# Nanobody substitutions against a DUF4157 domain

The surface this nanobody covers is mostly helical, with a short strand and nearby loops, and it mixes hydrophobic and charged side chains. It belongs to a DUF4157 domain-containing protein from a Chitinophagaceae bacterium. None of these binders has been made or tested; all structures and binding effects are computed.

Target sequence: MKVRIKEKSIFAKLAAYNLKAQKMALVIGKTIHLHNATREEFLSNKKWVRHEITHVKQYQQKGFIRFILSYLMETFNMSYEFNRYELEAIKNERILDDVEFVD

Starting nanobody, the first running best: QVQLVESGGGLVQAGGSLRLSCAASGFTVNDYHTWWYRQAPGKEREWVAAIIAGRDVTWYADSVKGRFTISRDNAKNTVYLQMNSLKPEDTAVYYCNVQKPQIGGVGPDYWGQGTQVTVSA

In silico complex, binder last:
């Protein structure tokens, strides 16, 4: 599976401000958008990579629009911390193998 | 300073039980995701149980489901792994690992030194 990384992303910056986070990785489709983190910093943290790759796979499994809607519904009903997609990503930090990244 | 000390390991006959403790100092254990791992001789370290920060959400590896129970006692700042119906295959060094939740990323994690569990046939 091929995944892109985009540094200094405005989308990740906006997400970081809304969630009051200093660093942010935001997955949109097959692209991992970074705010306040470099590609090298991200890739050196295997658990962080696996966490975000879980979101890429969730997009693939549900489709782009359906995943976004389902994710937002989960956050609205359960809160961000207990969103089932975030819990799955946390679990997969310890399980998944590495994937290939492209620019 | 963050410290984790595992205890409660030992030698036990197959079918027996042990309770492992992961005592935390320098931080509040409820604020962290806690994982129990094990490493058998000649094998890679593998997780066996987890409990999520601030909640009683738990996960178990298939090899231990129904036999192991993870729990947290916030008053003692300690996470437990209750191991029942032990098998020789459960023989390993058991480690606890804690990880601070971090929105938008993955926070730092810390390991204990491990406790040996030996299950004789």
């Amino acid at each position: 599976m091929k995944v892109r990384i985009k540094e200094k992303s405005i989308f990740a910056k906006l997400a970081a401000y809304n969630l009051k986070a200093q660093k942010m990785a935001l997955v949109i489709g097959k692209t991992i958008h970074l705010h306040n983190a470099t590609r090298e910093e991200f890739l050196s943290n295997k658990k962080w990579v696996r966490h975000e790759i879980t979101h890429v796979k969730q997009y693939q499994q549900k489709g782009f629009i359906r995943f976004i809607l389902s994710y937002l519904m989960e956050t609205f009903n359960m809160s961000y911390e207990f969103n089932r997609y975030e819990l799955e990503a946390i679990k997969n930090e310890r399980i998944l193998d590495d994937v290939e990244f492209v620019d | 300073q963050v410290q984790l000390v595992e205890s409660g390991g030992g030698l036990v006959q197959a079918g027996g039980s042990l309770r492992l403790s992961c005592a935390a100092s320098g931080f509040t254990v409820n604020d962290y995701h806690t994982w129990w791992y094990r490493q058998a001789p000649g094998k890679e370290r593998e997780w066996v149980a987890a409990i999520i920060a601030g909640r009683d959400v738990t996960w178990y590896a298939d090899s231990v489901k129904g036999r192991f129970t993870i729990s947290r006692d916030n008053a003692k700042n300690t996470v437990y792994l209750q191991m029942n119906s032990l098998k020789p295959e459960d023989t390993a060094v058991y480690y606890c690992n804690v990880q601070k939740p971090q929105i938008g990323g993955v926070g730092p994690d810390y390991w204990g030194q491990g406790t040996q569990v030996t299950v004789s046939a």

Numbering is sequential along each chain and follows no antibody scheme. Substitutions are always in the binder, and each design is built from, and compared with, the running best.

## Design 1: W35I

Trp35 in CDR1 lies against the target's Lys91 and Arg94. What happens with isoleucine here?

Result: Predicted binding is much weaker, and no reliable pose emerges. Isoleucine probably cannot replace the broad ring that rests against these long side chains.

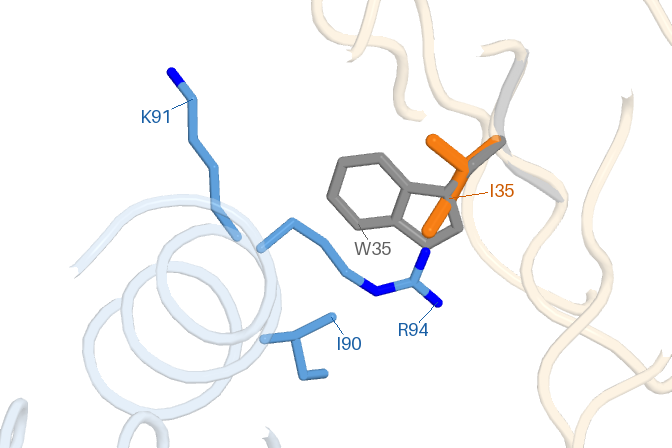
W35I is overlaid on the earlier pose near Ile90, Lys91 and Arg94, with the old side chain gray, the new one orange and target residues blue. Dashes in these pictures mark polar contacts in a single prediction; only those that persist from model to model count as bonds in the text.

## Design 2: I52V/R55Q/G104A/V106Y

In CDR2, Ile52 grazes target Ile90 and Arg55 meets target Phe82. In CDR3, Gly104 forms a backbone hydrogen bond with target Ala25, and Val106 nestles among target Lys47, Trp48, His51 and Glu93. How does changing all four fare?

Result: The calculation strongly disfavors the set and cannot place the binder with confidence. No single substitution can be blamed.

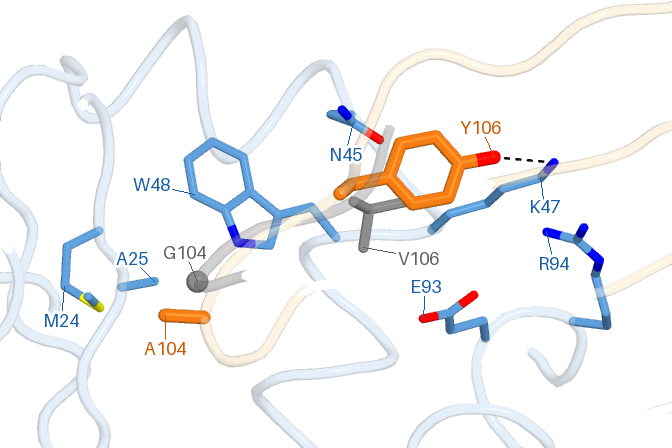
V106Y and G104A are shown with target Ala25, Lys47, Trp48 and Glu93.

## Design 3: W59V

Trp59 in CDR2 covers target Leu87, Ile90 and Lys91. What does valine do in its place?

Result: Predicted affinity decreases sharply, leaving the pose uncertain. Valine is likely too short to span this largely greasy helical patch.

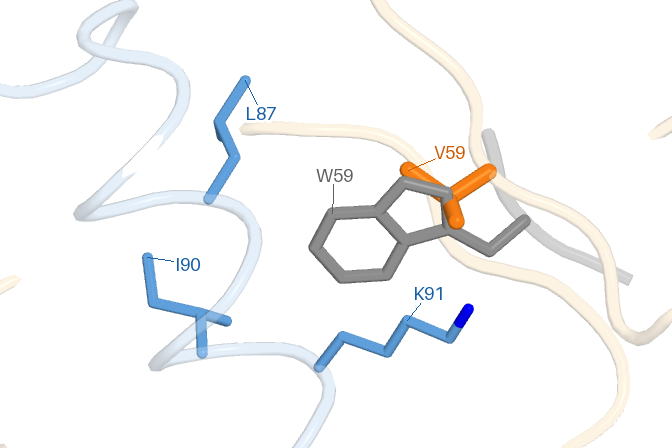
W59V is shown with target Leu87, Ile90 and Lys91.

## Design 4: G104Y

Gly104 pairs its backbone with that of Ala25 in the target's strand. What is the effect of a tyrosine?

Result: Predicted binding is reduced, with no dependable pose. The loop may need glycine's flexibility or small size to approach the strand.

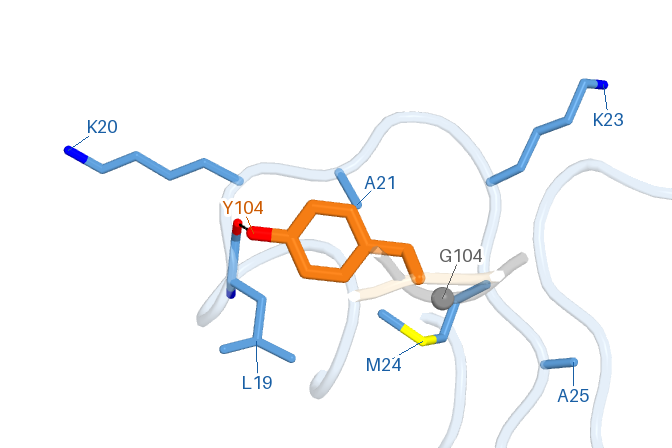
G104Y is shown with target Leu19, Met24 and Ala25.

## Design 5: H33F/Q99H/I103L/V106M

His33 touches target Ile90, and Gln99 hydrogen-bonds to target Arg94. Ile103 meets target Leu19 and Tyr80, while Val106 sits beside target Trp48 and His51. How do these substitutions work together?

Result: Predicted binding is far weaker. Without a trustworthy pose, contacts cannot explain the loss.

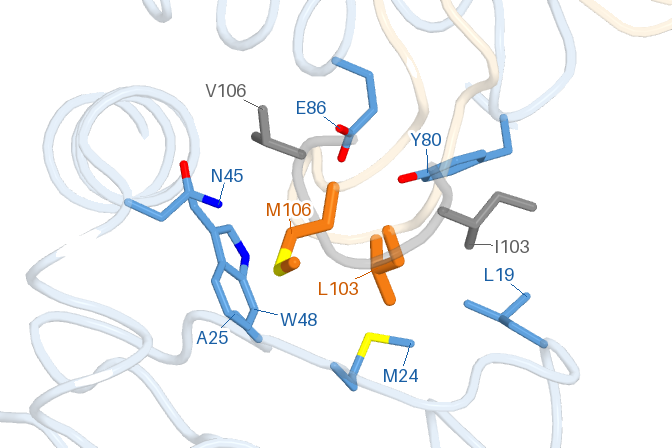
I103L and V106M are shown with target Leu19, Trp48 and Tyr80.

## Design 6: N97S

Asn97 in CDR3 hydrogen-bonds to target Arg94. How does serine compare?

Result: The calculation disfavors it and settles on no clear pose. Serine is polar too, but may lack the reach of the amide.

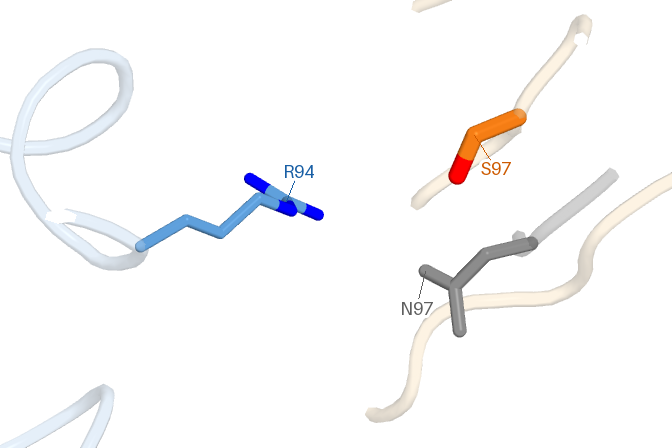
N97S is shown with target Arg94.

## Design 7: W35E

Trp35 rests on target Lys91 and Arg94, both positively charged. What does glutamate do here?

Result: Predicted affinity decreases, and the pose is again unresolved. The loss is smaller than with isoleucine, but opposite charge apparently does not make up for the missing ring.

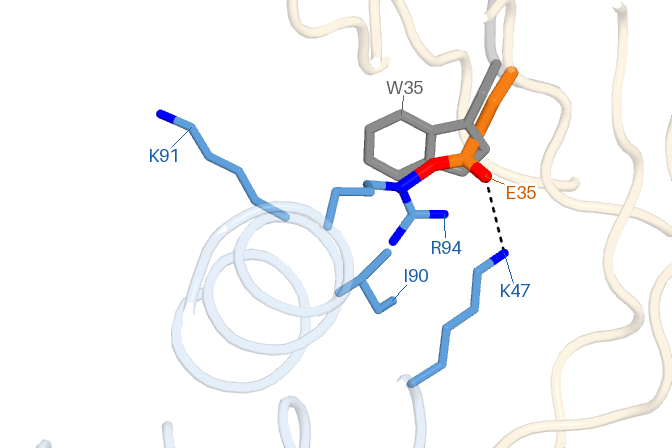
W35E is shown with target Lys47, Ile90, Lys91 and Arg94.

## Design 8: G104E

Gly104 contacts target Ala25 through its backbone. What follows from adding an acidic side chain?

Result: Predicted binding is weaker, with no convincing placement. Since tyrosine also loses, the cost may come from giving up glycine itself.

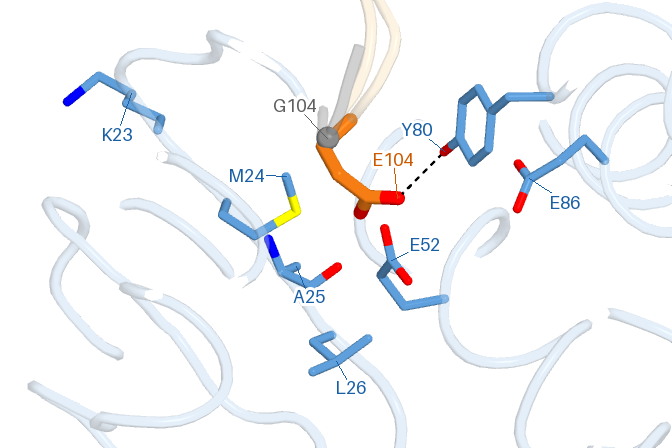
G104E is shown with target Met24, Ala25, Glu52 and Tyr80.

## Design 9: Y32I/Q99N/I103P/G105W

Tyr32 has no lasting target contact, and Gln99 hydrogen-bonds to target Arg94. Ile103 touches target Leu19 and Tyr80, and Gly105 only brushes target Trp48. What does this combination do?

Result: Predicted binding is greatly improved, and this design becomes the running best. Trp105 lies against target Lys23 and Trp48, and Pro103 against target Leu19 and Ala21. Neither Ile32 nor Asn99 holds a steady contact. Elsewhere, the Val106 backbone gains a hydrogen bond to target Asn45, and Asp109 now presses against target Lys47. The new ring and a proline-stiffened loop may both help, but their shares cannot be separated here.

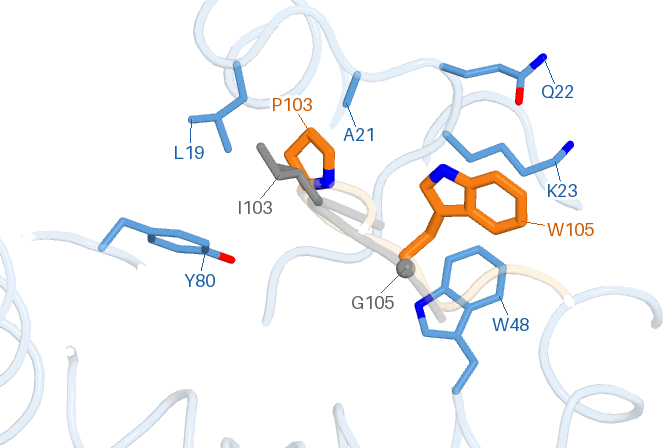
I103P and G105W are shown with target Leu19, Ala21, Lys23 and Trp48.

## Design 10: W105P

Trp105 contacts target Lys23 and Trp48. How does proline perform there?

Result: Predicted binding is reduced. Pro105 reaches the same partners, but Gly104 loses its bond to target Ala25, Val106 leaves target His51, and Asp109 loses its packing against target Lys47. Proline at this position probably bends the loop out of register.

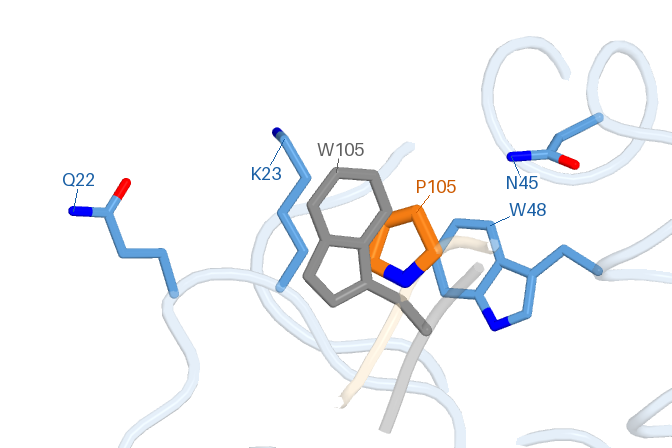
W105P is shown with target Lys23, Asn45 and Trp48.

## Design 11: W105F

Trp105 sets its double ring against target Lys23 and Trp48. What changes with phenylalanine?

Result: Predicted affinity increases, making this the running best. Phe105 keeps both partners, while Pro103 lets go of target Ala21. The smaller ring may fit more comfortably, though the contacts do not explain the gain.

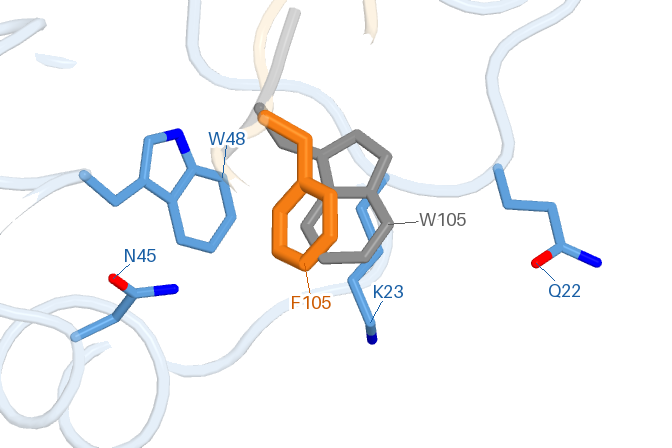
W105F is shown with target Lys23, Asn45 and Trp48.

## Design 12: G104A

In the running best, the Gly104 backbone hydrogen-bonds to target Ala25 and Trp48. What does one added methyl group do?

Result: Predicted binding is much weaker. Yet Ala104 keeps those bonds, touches target Met24 and adds a backbone hydrogen bond to target Tyr80. The contacts do not account for the loss; backbone strain is one possibility.

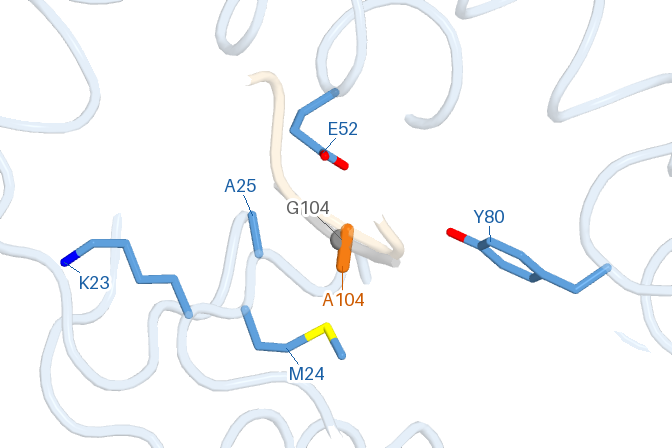
G104A is shown with target Met24, Ala25 and Tyr80.

## Design 13: G104R

Gly104 holds target Ala25 and Trp48 by backbone alone. How does a long, positive side chain fare?

Result: Arginine is disfavored by the calculation. It keeps those bonds, lies against target Met24, Ala25, His55 and Tyr80, and forms a salt bridge with target Glu52. Meanwhile, binder Trp47 and Ile52 lose touch with target Lys91 and Leu87, respectively. The new interactions apparently do not repay the loss of glycine.

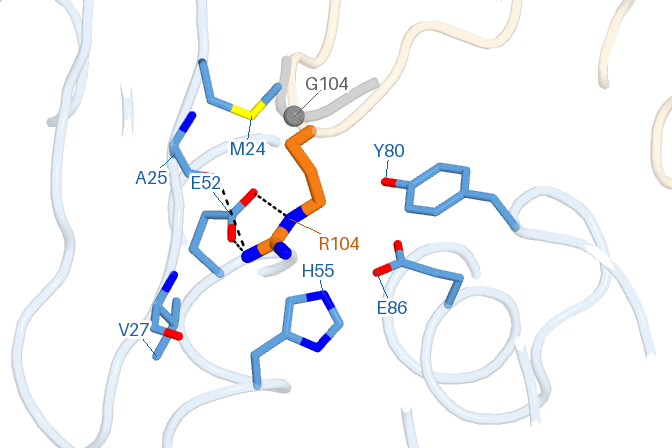
G104R is shown with target Met24, Ala25, Glu52, His55 and Tyr80.

## Design 14: R55P/G104N/F105V/D109K

Arg55 meets target Phe82, and Gly104 bonds to target Ala25 and Trp48. Phe105 contacts target Lys23 and Trp48, and Asp109 forms a salt bridge with target Lys47. What happens when all are replaced?

Result: Predicted affinity decreases steeply, and no credible pose is found. Losing the glycine, removing the ring and placing lysine near Lys47 could each contribute.

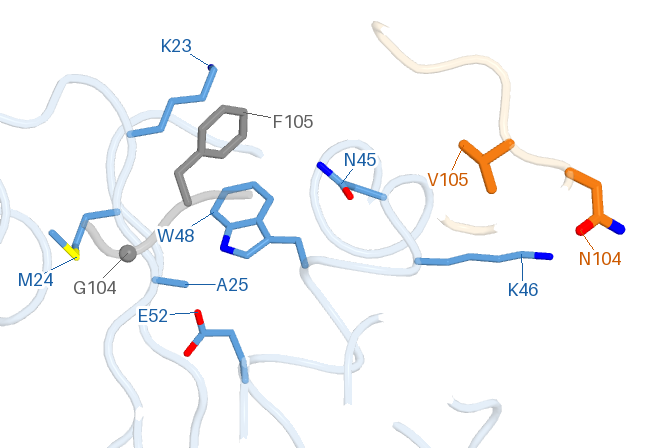
G104N and F105V are overlaid on the earlier pose near target Lys23, Ala25 and Trp48.

## Design 15: R55L/P103S/G104H/D109G

Arg55 and Pro103 touch target Phe82 and Leu19, respectively. Gly104 bonds to target Ala25 and Trp48, and Asp109 pairs with target Lys47. How does this set compare?

Result: Predicted binding is greatly reduced, and the binder's position is uncertain. Both the glycine and the acidic side chain are gone again, but neither effect is isolated.

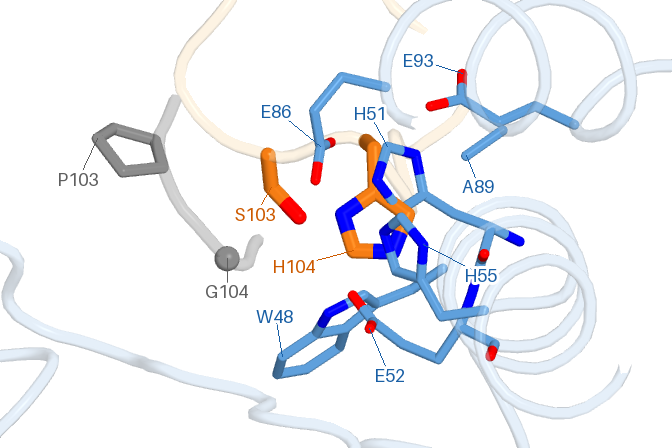
G104H and P103S are overlaid on the earlier pose near target Trp48, His51 and Glu52.

## Design 16: G104Y

Gly104, bonded to target Ala25 and Trp48, now sits between Pro103 and Phe105. What does tyrosine do in this setting?

Result: The calculation strongly disfavors it. Tyr104 keeps the backbone bonds and reaches target Leu19 and Met24, while Pro103 loses Leu19. As with the other replacements, the loop seems to fit best with glycine.

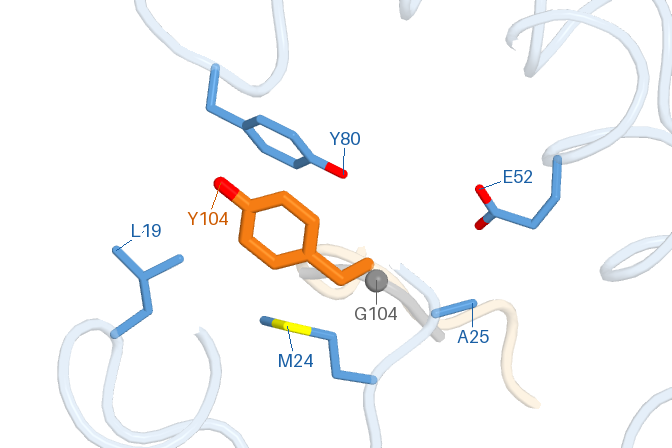
G104Y is shown with target Leu19, Met24 and Ala25.

## Design 17: D109E

Asp109 lies against target Lys47 and forms a salt bridge with it. What comes of lengthening it by one carbon?

Result: Predicted binding is stronger, so this becomes the running best. Glu109 keeps both interactions. Trp35 gains target Ile90 and Glu93, and the Tyr37 hydrogen bond moves from the side chain of target Arg94 to its backbone. Binder Trp47 and Ile52 release target Lys91 and Leu87, respectively. The extra reach may let the nanobody settle differently while preserving the charge pair.

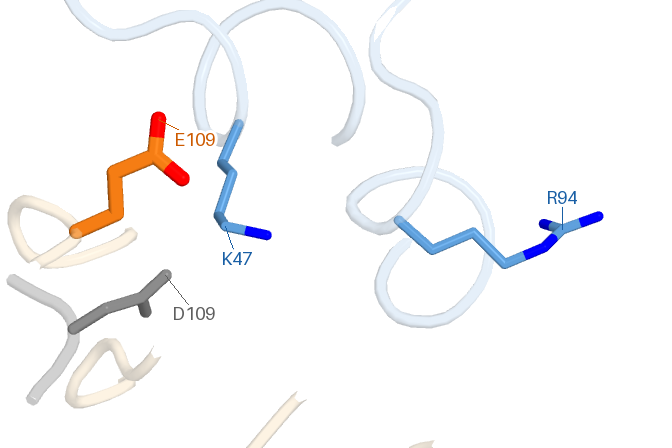
D109E is shown with target Lys47 and Arg94.

## Design 18: F105Y

Phe105 rests against target Lys23 and Trp48. What does a hydroxyl on the ring change?

Result: Predicted binding is essentially unchanged, and the running best keeps Phe105. Tyr105 has the same partners, suggesting that the ring does the work.

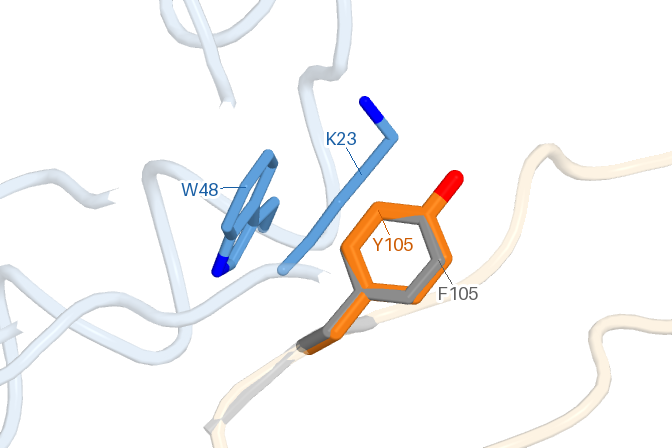
F105Y is shown with target Lys23 and Trp48.

## What the predictions favor

The best overall is design 17, carrying Y32I/Q99N/I103P/G105F/D109E. Its predicted binding is much stronger than that of the starting nanobody, and its interface is modelled with confidence.

Final sequence: QVQLVESGGGLVQAGGSLRLSCAASGFTVNDIHTWWYRQAPGKEREWVAAIIAGRDVTWYADSVKGRFTISRDNAKNTVYLQMNSLKPEDTAVYYCNVNKPQPGFVGPEYWGQGTQVTVSA

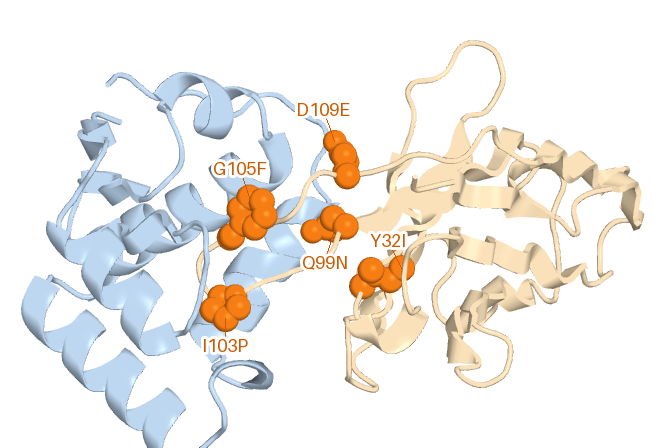
The final complex shows the target in pale blue, the binder in pale orange and side chains that differ from the start as orange spheres.

On the target's helices, the predictions favor broad aromatic cover: Trp59 over target Leu87, Ile90 and Lys91, and Trp35 against target Lys47, Ile90, Glu93 and Arg94. Target Lys47 also takes a hydrogen bond from Asn97 and a salt bridge from position 109, where glutamate is preferred to aspartate.

In CDR3, they favor glycine at 104, with its backbone bonded to target Ala25 and Trp48, and phenylalanine or tyrosine at 105, against target Lys23 and Trp48. Pro103 touches target Leu19, and Val106 sits among target Lys47, Trp48, His51 and Glu93, though neither position is varied alone.

The calculations argue against shrinking Trp35, Trp59 or Asn97, and against proline at 105. They most consistently disfavor a side chain at 104, even one that adds contacts.